The target is a bacterial HMA domain-containing protein.

Target sequence: MTEITLSVPEIHCRHCKMSIEWAASAVPGVTRAEVDIPSATVALAFEPPATLGQIVAAIEGEGYAVPAQG

Starting minibinder sequence: SNKALKEALLKRIDEMISMASSMKEDLLSKGKDEKEVVLIFNFFIDRLREVKKKVQKISLSDSRALRETREILKKQEKLIVSQFKEILAEPN

Predicted starting complex, target first:
């Protein structure tokens, strides 16, 4: 089980939250995806076959930039 | 059987679309913010229609895809119900 919190600065409303949570939940192996609008973050819990790359791709497919982790 | 599972998934998707449609109308009848309610629940209905099309194309030999879809639908249903409850609880 991997737990990671992503910063997604473009999150600002309930539609953003639902688009992201929907897309992340559709990746097999994601067990939790929770957006916090005030902090503009996505809290993720996932296990194989899900990878962080797949989850980021799903979020970006909804139109939200996910900044590179540095 | 995979045929039975696929048919059950398609039926469940139709039921979820019907549920989302009913939730939308219920919230509108209670005077909730029309723009927000329509945006949110039309999103769910449109995405469920896409999921239905994908499920229709899953091969009957692909047991893993069918089982993965079943688990994904459980999470998506919880998301829809959670949004309904949040909006219902908001003051008008």
């Amino acid at each position: 089980m991997t737990e990671i919190t992503l910063s997604v600065p473009e999150i600002h409303c309930r539609h953003c939250k639902m688009s992201i949570e929907w897309a992340a939940s559709a990746v097999p192996g994601v067990t939790r995806a929770e957006v916090d609008i005030p902090s503009a973050t996505v809290a993720l819990a996932f296990e194989p076959p899900a990878t962080l790359g797949q989850i980021v791709a799903a979020i970006e497919g909804e139109g939200y930039a996910v900044p590179a982790q540095g | 059987s995979n045929k039975a599972l696929k048919e059950a998934l398609l039926k469940r998707i139709d039921e979820m679309i019907s549920m989302a449609s009913s939730m939308k109308e219920d919230l509108l009848s209670k005077g909730k913010d029309e723009k927000e309610v329509v945006l949110i629940f039309n999103f769910f209905i449109d995405r469920l229609r896409e999921v239905k099309k994908k499920v229709q194309k899953i091969s009957l030999s692909d047991s893993r895809a069918l089982r993965e879809t079943r688990e994904i639908l459980k999470k998506q249903e919880k998301l829809i119900v959670s949004q309904f409850k949040e909006i219902l609880a908001e003051p008008n």

All structures and binding effects described here are computed predictions and should not be taken as experimental results.

## Step 1: I40E + R47T + Q83S

What happens with I40E + R47T + Q83S? The binder's Ile40 and Gln83 both lie against the target's Arg14 and Met18, while its Arg47 rests on the target's Trp22 and forms a salt bridge with Glu62.

Predicted affinity falls sharply, and the starting design remains the running best. No reliable binding mode emerges. Losing hydrophobic surface and a charge pair together may be too much, but no single substitution can be blamed.

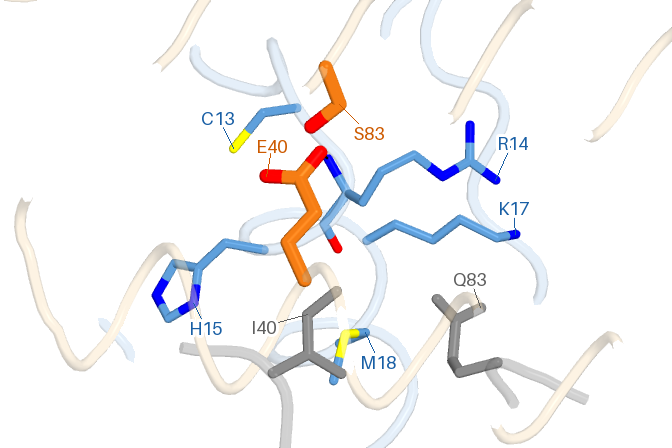
I40E and Q83S near the target's Arg14, His15, Lys17 and Met18, with old side chains in gray, new ones in orange and target residues in blue. These views use one predicted model apiece and draw its polar contacts as dashes; the text goes by what most predictions agree on, which may be fewer bonds.

## Step 2: E68Y + L79M + E90L

How does the binder respond to E68Y + L79M + E90L? In its third helix, Glu68 touches the target's Pro28 and Leu79 touches Glu21. Glu90, in the loop beyond, pairs with the target's Arg14.

The set is predicted to be neutral and is not kept. Tyr68 adds the target's Pro49 and Met79 adds Trp22, but Leu90 only grazes Arg14, and the binder's Ile80 leaves Trp22. Gains and losses may cancel.

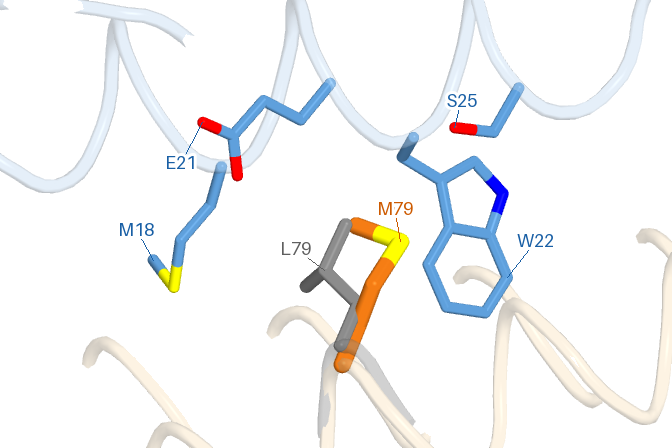
L79M beside the target's Met18, Glu21, Trp22 and Ser25.

## Step 3: L48M

What does L48M do in the binder's second helix, where Leu48 sits against the target's Trp22?

The modelled interface is about as good as before, so leucine stays. Met48 still meets Trp22. Elsewhere, the binder's Val51 reaches Trp22 and Phe43 reaches His15, while Phe44 loses Met18 and Ile80 loses Trp22. The packing seems to be rearranged without net gain.

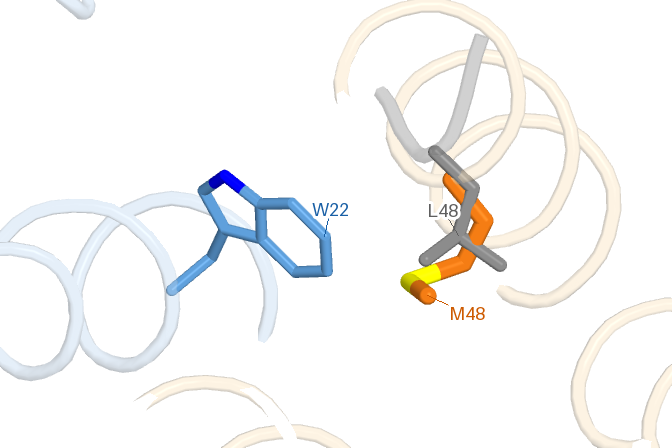
L48M next to the target's Trp22.

## Step 4: E36L

What follows when E36L replaces a second-helix glutamate that forms a salt bridge with the target's Arg14?

Predicted affinity holds roughly level, and Glu36 is retained. Leu36 lies against Arg14 without pairing with its charge. That packing may compensate, and the binder's Glu86 and Glu90 still supply negative partners.

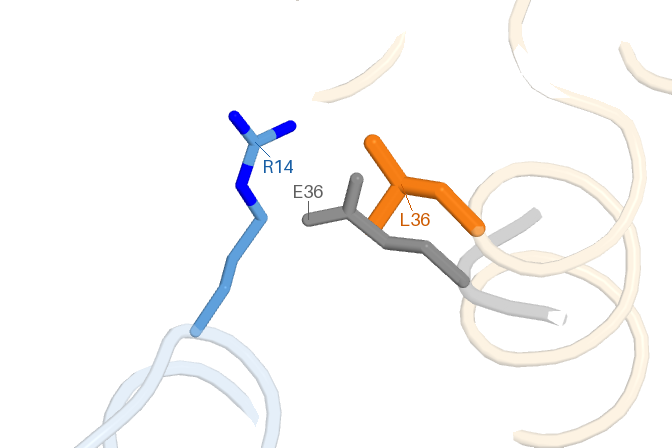
E36L beside the target's Arg14.

## Step 5: R47L

How does R47L fare? The binder's Arg47 both covers the target's Trp22 and pairs with its Glu62.

The substitution is predicted to be strongly deleterious and is dropped. Leu47 still touches Trp22, but the salt bridge is gone, and the binder's Phe43 trades Trp22 for His15. Arginine probably suits this spot because it can lay a long, positively charged side chain across an aromatic ring and also reach an acid.

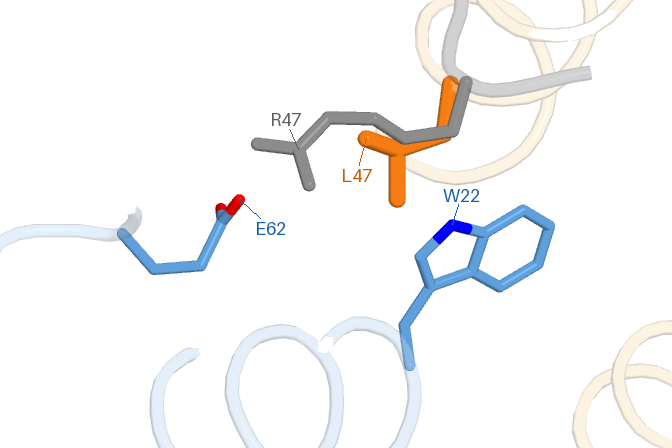
R47L with the target's Trp22 and Glu62.

## Step 6: K75R + L79I + Q83E

What comes of K75R + L79I + Q83E, all in the third helix? Lys75 touches the target's Ser25 and hydrogen-bonds to the backbone of Val30. Leu79 contacts the target's Glu21, and Gln83 contacts Arg14 and Met18.

Predicted affinity rises, and this design becomes the running best. Arg75 bonds to the backbones of Ser25 and Val30 and extends its packing to Val30 and Thr31. Ile79 touches Trp22 as well as Glu21. Glu83 forms a salt bridge with Arg14, while the binder's Glu86 loses its own, and also comes close to the like-charged Glu21. Broader packing and the new charge pair could both help, but their shares cannot be separated.

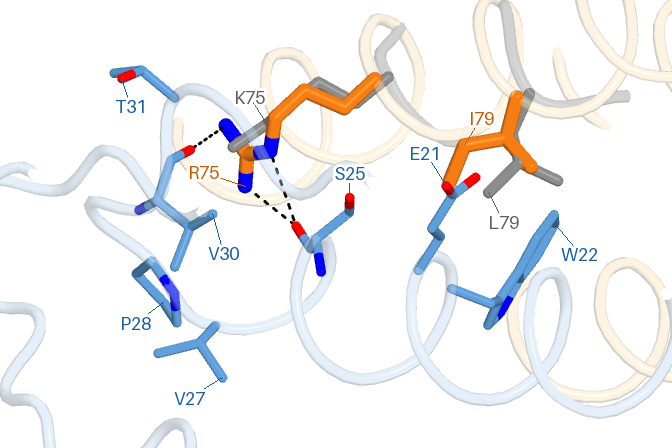
K75R and L79I near the target's Glu21, Trp22, Ser25, Val30 and Thr31.

## Step 7: I87V

Does I87V matter, given that Ile87 in the third helix only brushes the target's Arg14?

The predicted effect is positive, and Val87 joins the running best. Valine makes equally little contact with Arg14, though the binder's Phe43 gains a contact with the target's His15. The smaller side chain may let the helices settle differently, but the contacts offer no clear explanation.

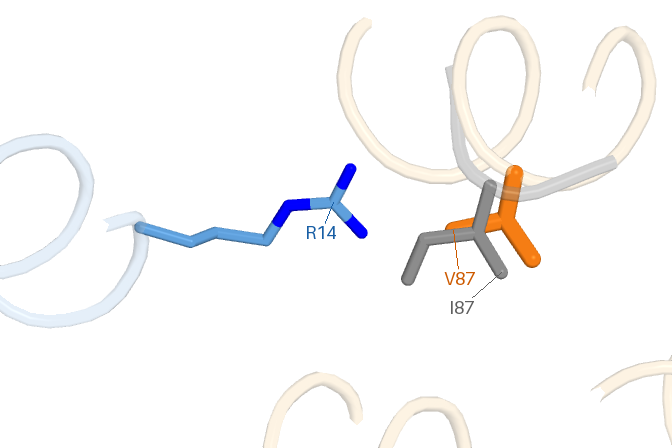
I87V near the target's Arg14.

## Step 8: R75H

What is the effect of R75H? The binder's Arg75 lies along the target's Ser25, Val30 and Thr31, hydrogen-bonding to the backbones of Ser25 and Val30.

Predicted affinity is essentially unchanged, and arginine stays. His75 keeps the bond to Val30 and the packing on Thr31 but lets go of Ser25. Arginine's fuller set of contacts apparently adds little.

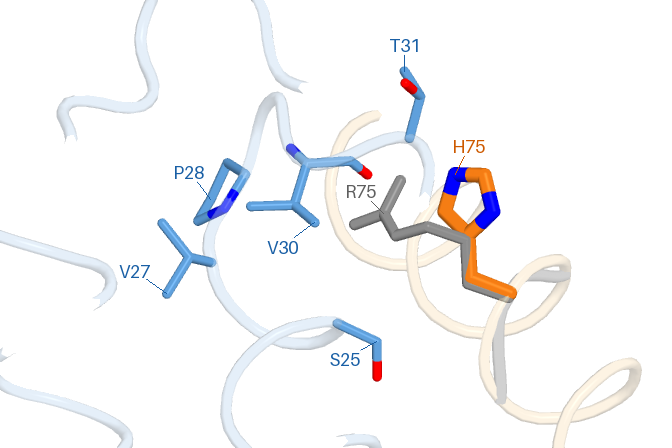
R75H beside the target's Ser25, Val30 and Thr31.

## Step 9: E83F

How does E83F play out? In the running best, the binder's Glu83 forms salt bridges with the target's Arg14 and Lys17, touches Met18 and sits near Glu21.

The predicted effect is neutral, so Glu83 remains. Phe83 rests on Arg14, Lys17 and Met18, while the binder's Ile79 loses Trp22. Packing against these long side chains, plus relief from Glu21's repulsion, may offset the lost salt bridges.

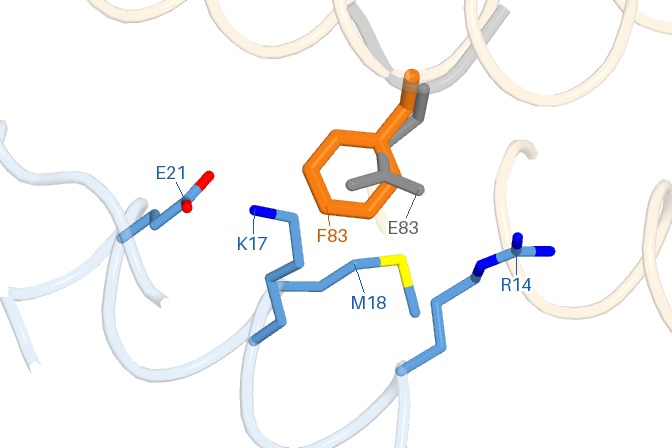
E83F among the target's Arg14, Lys17, Met18 and Glu21.

## Step 10: I40A + R47G + Q76R

What about I40A + R47G + Q76R? The binder's Ile40 contacts the target's Arg14 and Met18, Arg47 engages Trp22 and Glu62, and Gln76 leans on Trp22.

The modelled interface deteriorates badly, and the set is discarded. Ala40 keeps only Met18, and Gly47 hardly reaches Trp22. Arg76 touches Trp22 and bonds to its backbone, but the binder's Arg75 stops packing on Val30 and Thr31. Losing Arg47 is a plausible cause, given step 5, although the other substitutions may contribute.

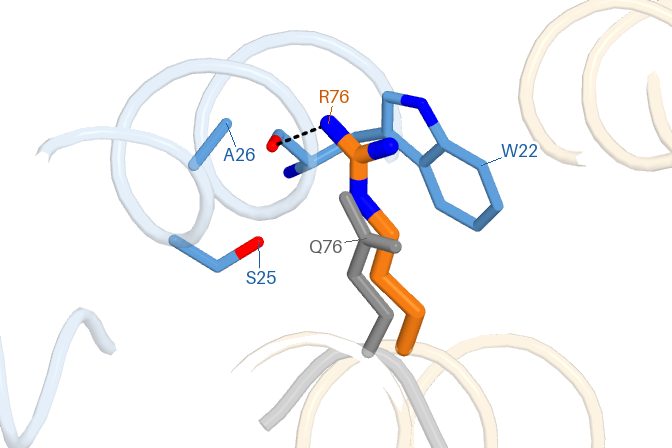
Q76R near the target's Trp22, Ser25 and Ala26.

## Step 11: R47N

What does R47N do to the binder position that spans the target's Trp22 and Glu62?

Predicted affinity falls, so Arg47 stays. Asn47 touches Trp22 but makes no salt bridge. Since both a hydrophobic and a polar replacement lose ground, arginine's combination of length and charge is probably what counts.

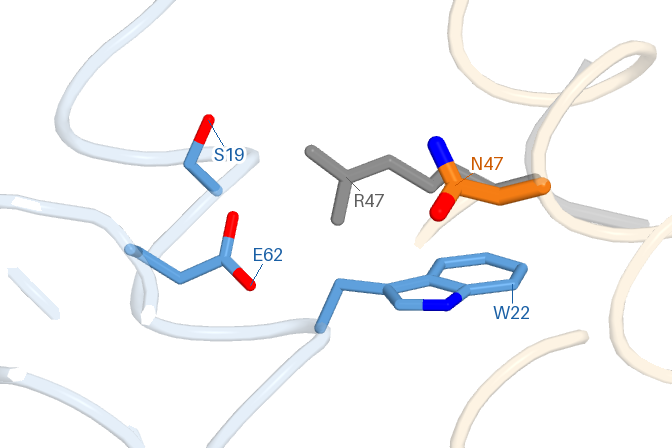
R47N with the target's Ser19, Trp22 and Glu62.

## Step 12: E36K + F43W + Q76A

Where does E36K + F43W + Q76A lead? The binder's Glu36 pairs with the target's Arg14, Phe43 sits against His15, Met18 and Ser19, and Gln76 touches Trp22.

The predicted effect is strongly negative, and the running best is unchanged. The binder has no dependable placement on the target, so new contacts cannot be read. Lys36 might repel Arg14, and Ala76 offers Trp22 less surface, but neither is tested alone.

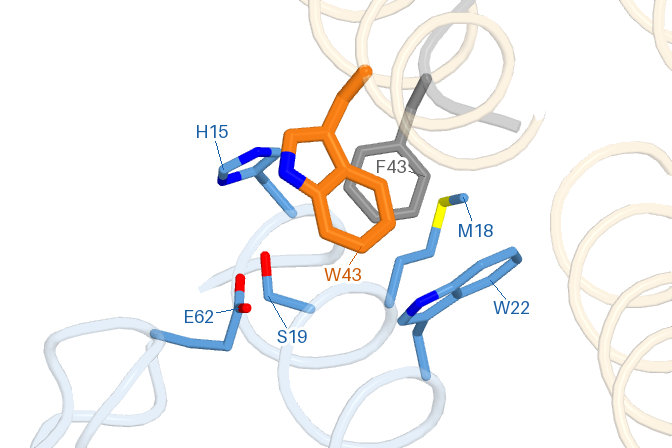
F43W with the target's His15, Met18, Ser19, Trp22 and Glu62.

## Step 13: E83W

How is E83W received where the binder's Glu83 pairs with the target's Arg14 and Lys17 and touches Met18?

The modelled interface deteriorates, and glutamate is kept. Trp83 contacts the same residues as Phe83 did, and Ile79 again loses Trp22. This time the binder's Ile40 also loses Arg14. Because phenylalanine is tolerated, tryptophan's extra bulk is a likelier problem than the missing charge alone.

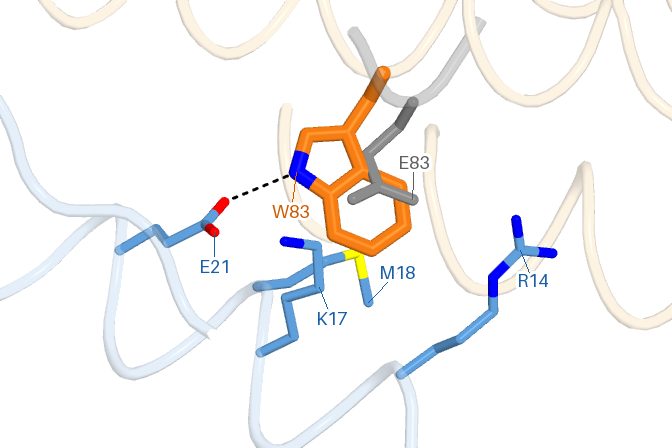
E83W among the target's Arg14, Lys17, Met18 and Glu21.

## Step 14: F43W

What does F43W do by itself, replacing the ring that contacts the target's His15, Met18 and Ser19?

It is predicted to be neutral and is not adopted. Trp43 keeps those contacts and adds Trp22, while the binder's Arg47 loses its salt bridge with Glu62. The added packing may balance that loss. This also suggests that F43W alone does not account for step 12.

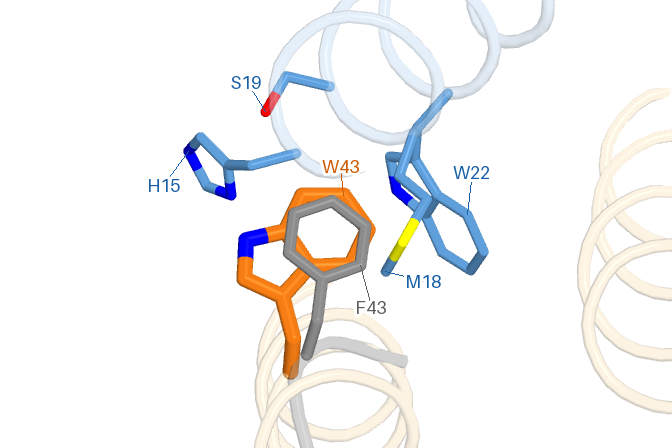
F43W against the target's His15, Met18, Ser19 and Trp22.

## Step 15: E86G

What happens with E86G, at a third-helix residue that now only skims the target's Arg14 and Lys17?

Predicted affinity stays about the same, and Glu86 remains. Gly86 has no lasting contact with the target. With Glu83 already pairing with both basic residues, this side chain is probably dispensable.

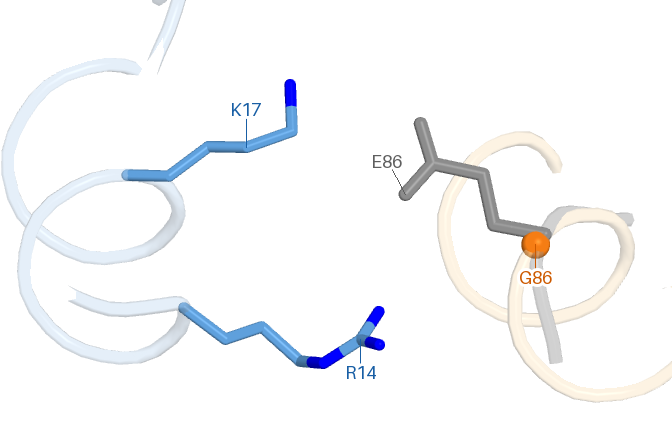
E86G near the target's Arg14 and Lys17.

## Step 16: R75K

What does R75K, a return to the starting residue, change about the binder's hold on the target's Ser25, Val30 and Thr31?

The predicted effect is neutral, and Arg75 stays. Lys75 bonds to the backbones of Ser25, Val27 and Val30 but packs only on Ser25. The two basic residues look interchangeable, which suggests that the gain in step 6 owes more to L79I, Q83E or both.

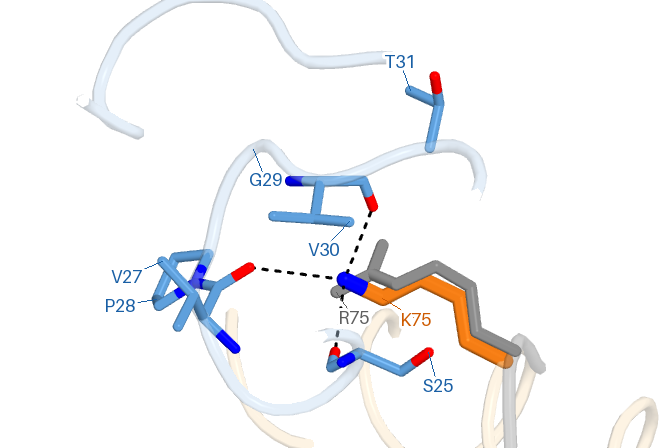
R75K beside the target's Ser25, Val27, Val30 and Thr31.

## Step 17: L48M

How does L48M behave in the current running best, where Leu48 still rests on the target's Trp22?

Here it is predicted to be strongly deleterious, and leucine is retained. Met48 still touches Trp22, while the binder's Ile79 no longer does. That contact also disappears harmlessly in step 9, so it explains little. The contrast with step 3 suggests that a substitution's effect can depend on the surrounding sequence.

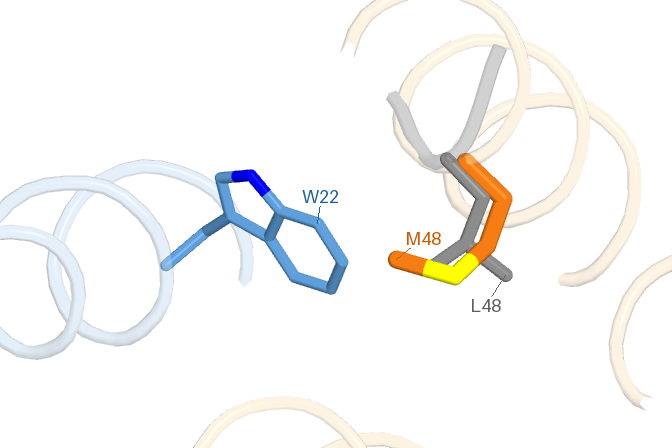
L48M against the target's Trp22.

## Step 18: R75L

What does R75L bring? The binder's Arg75 packs along the target's Ser25, Val30 and Thr31 and donates hydrogen bonds to the backbone there.

The modelled interface improves, and Leu75 enters the running best. Leucine gives up those bonds but packs on Ser25, Val30, Thr31 and now Arg32. The binder's Gln76 gains a hydrogen bond to Ser25, while Ile79 loses Trp22. With arginine, histidine and lysine performing alike, this patch seems to reward nonpolar packing more than backbone bonding.

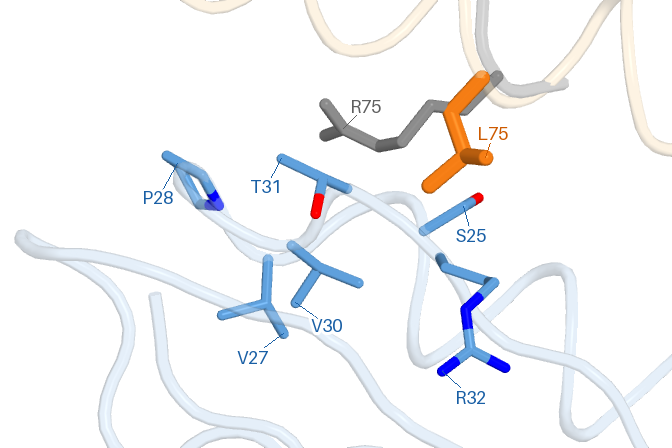
R75L against the target's Ser25, Val30, Thr31 and Arg32.

## The resulting design

The overall best design carries K75L + L79I + Q83E + I87V. Its predicted affinity is far higher than that of the starting binder, and its interface is modelled with confidence.

Final sequence: SNKALKEALLKRIDEMISMASSMKEDLLSKGKDEKEVVLIFNFFIDRLREVKKKVQKISLSDSRALRETREILKLQEKIIVSEFKEVLAEPN

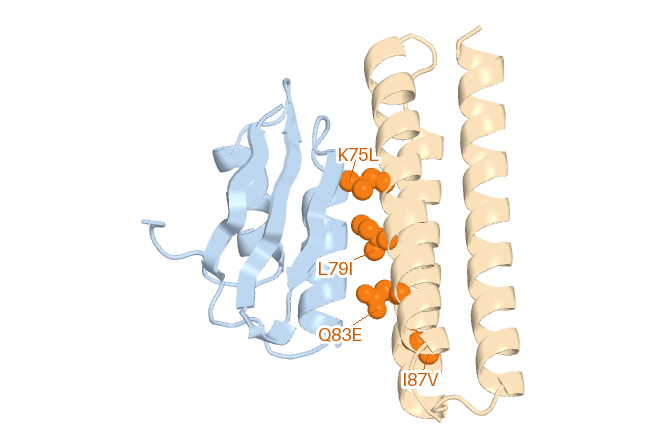
The whole final complex, with the target in pale blue, the binder in pale orange and side chains that differ from the start as orange spheres.

## What this target wants

The predictions favor a largely hydrophobic cover over the target's Met18 and Trp22, supplied by the binder's Ile40, Phe43, Phe44, Leu48 and Ile80, with Gln76 and Ile79 alongside. Position 43 accepts either phenylalanine or tryptophan, while leucine is safer than methionine at 48. Position 47 prefers arginine, lying on Trp22 and reaching Glu62, and position 75 prefers leucine against the target's Ser25 and Val30 to Arg32.

Around the target's Arg14 and Lys17, the favored design places glutamates at binder positions 36, 83, 86 and 90. Individual charges are negotiable, since leucine at 36, phenylalanine at 83 and glycine at 86 are each tolerated. Valine is preferred to isoleucine at 87, for unclear reasons.

The predictions argue against replacing Arg47 with a shorter, uncharged residue and against tryptophan at 83. Shrinking Ile40 or Gln76 and placing a positive charge at 36 also call for caution, though these appear only in combinations that fare poorly.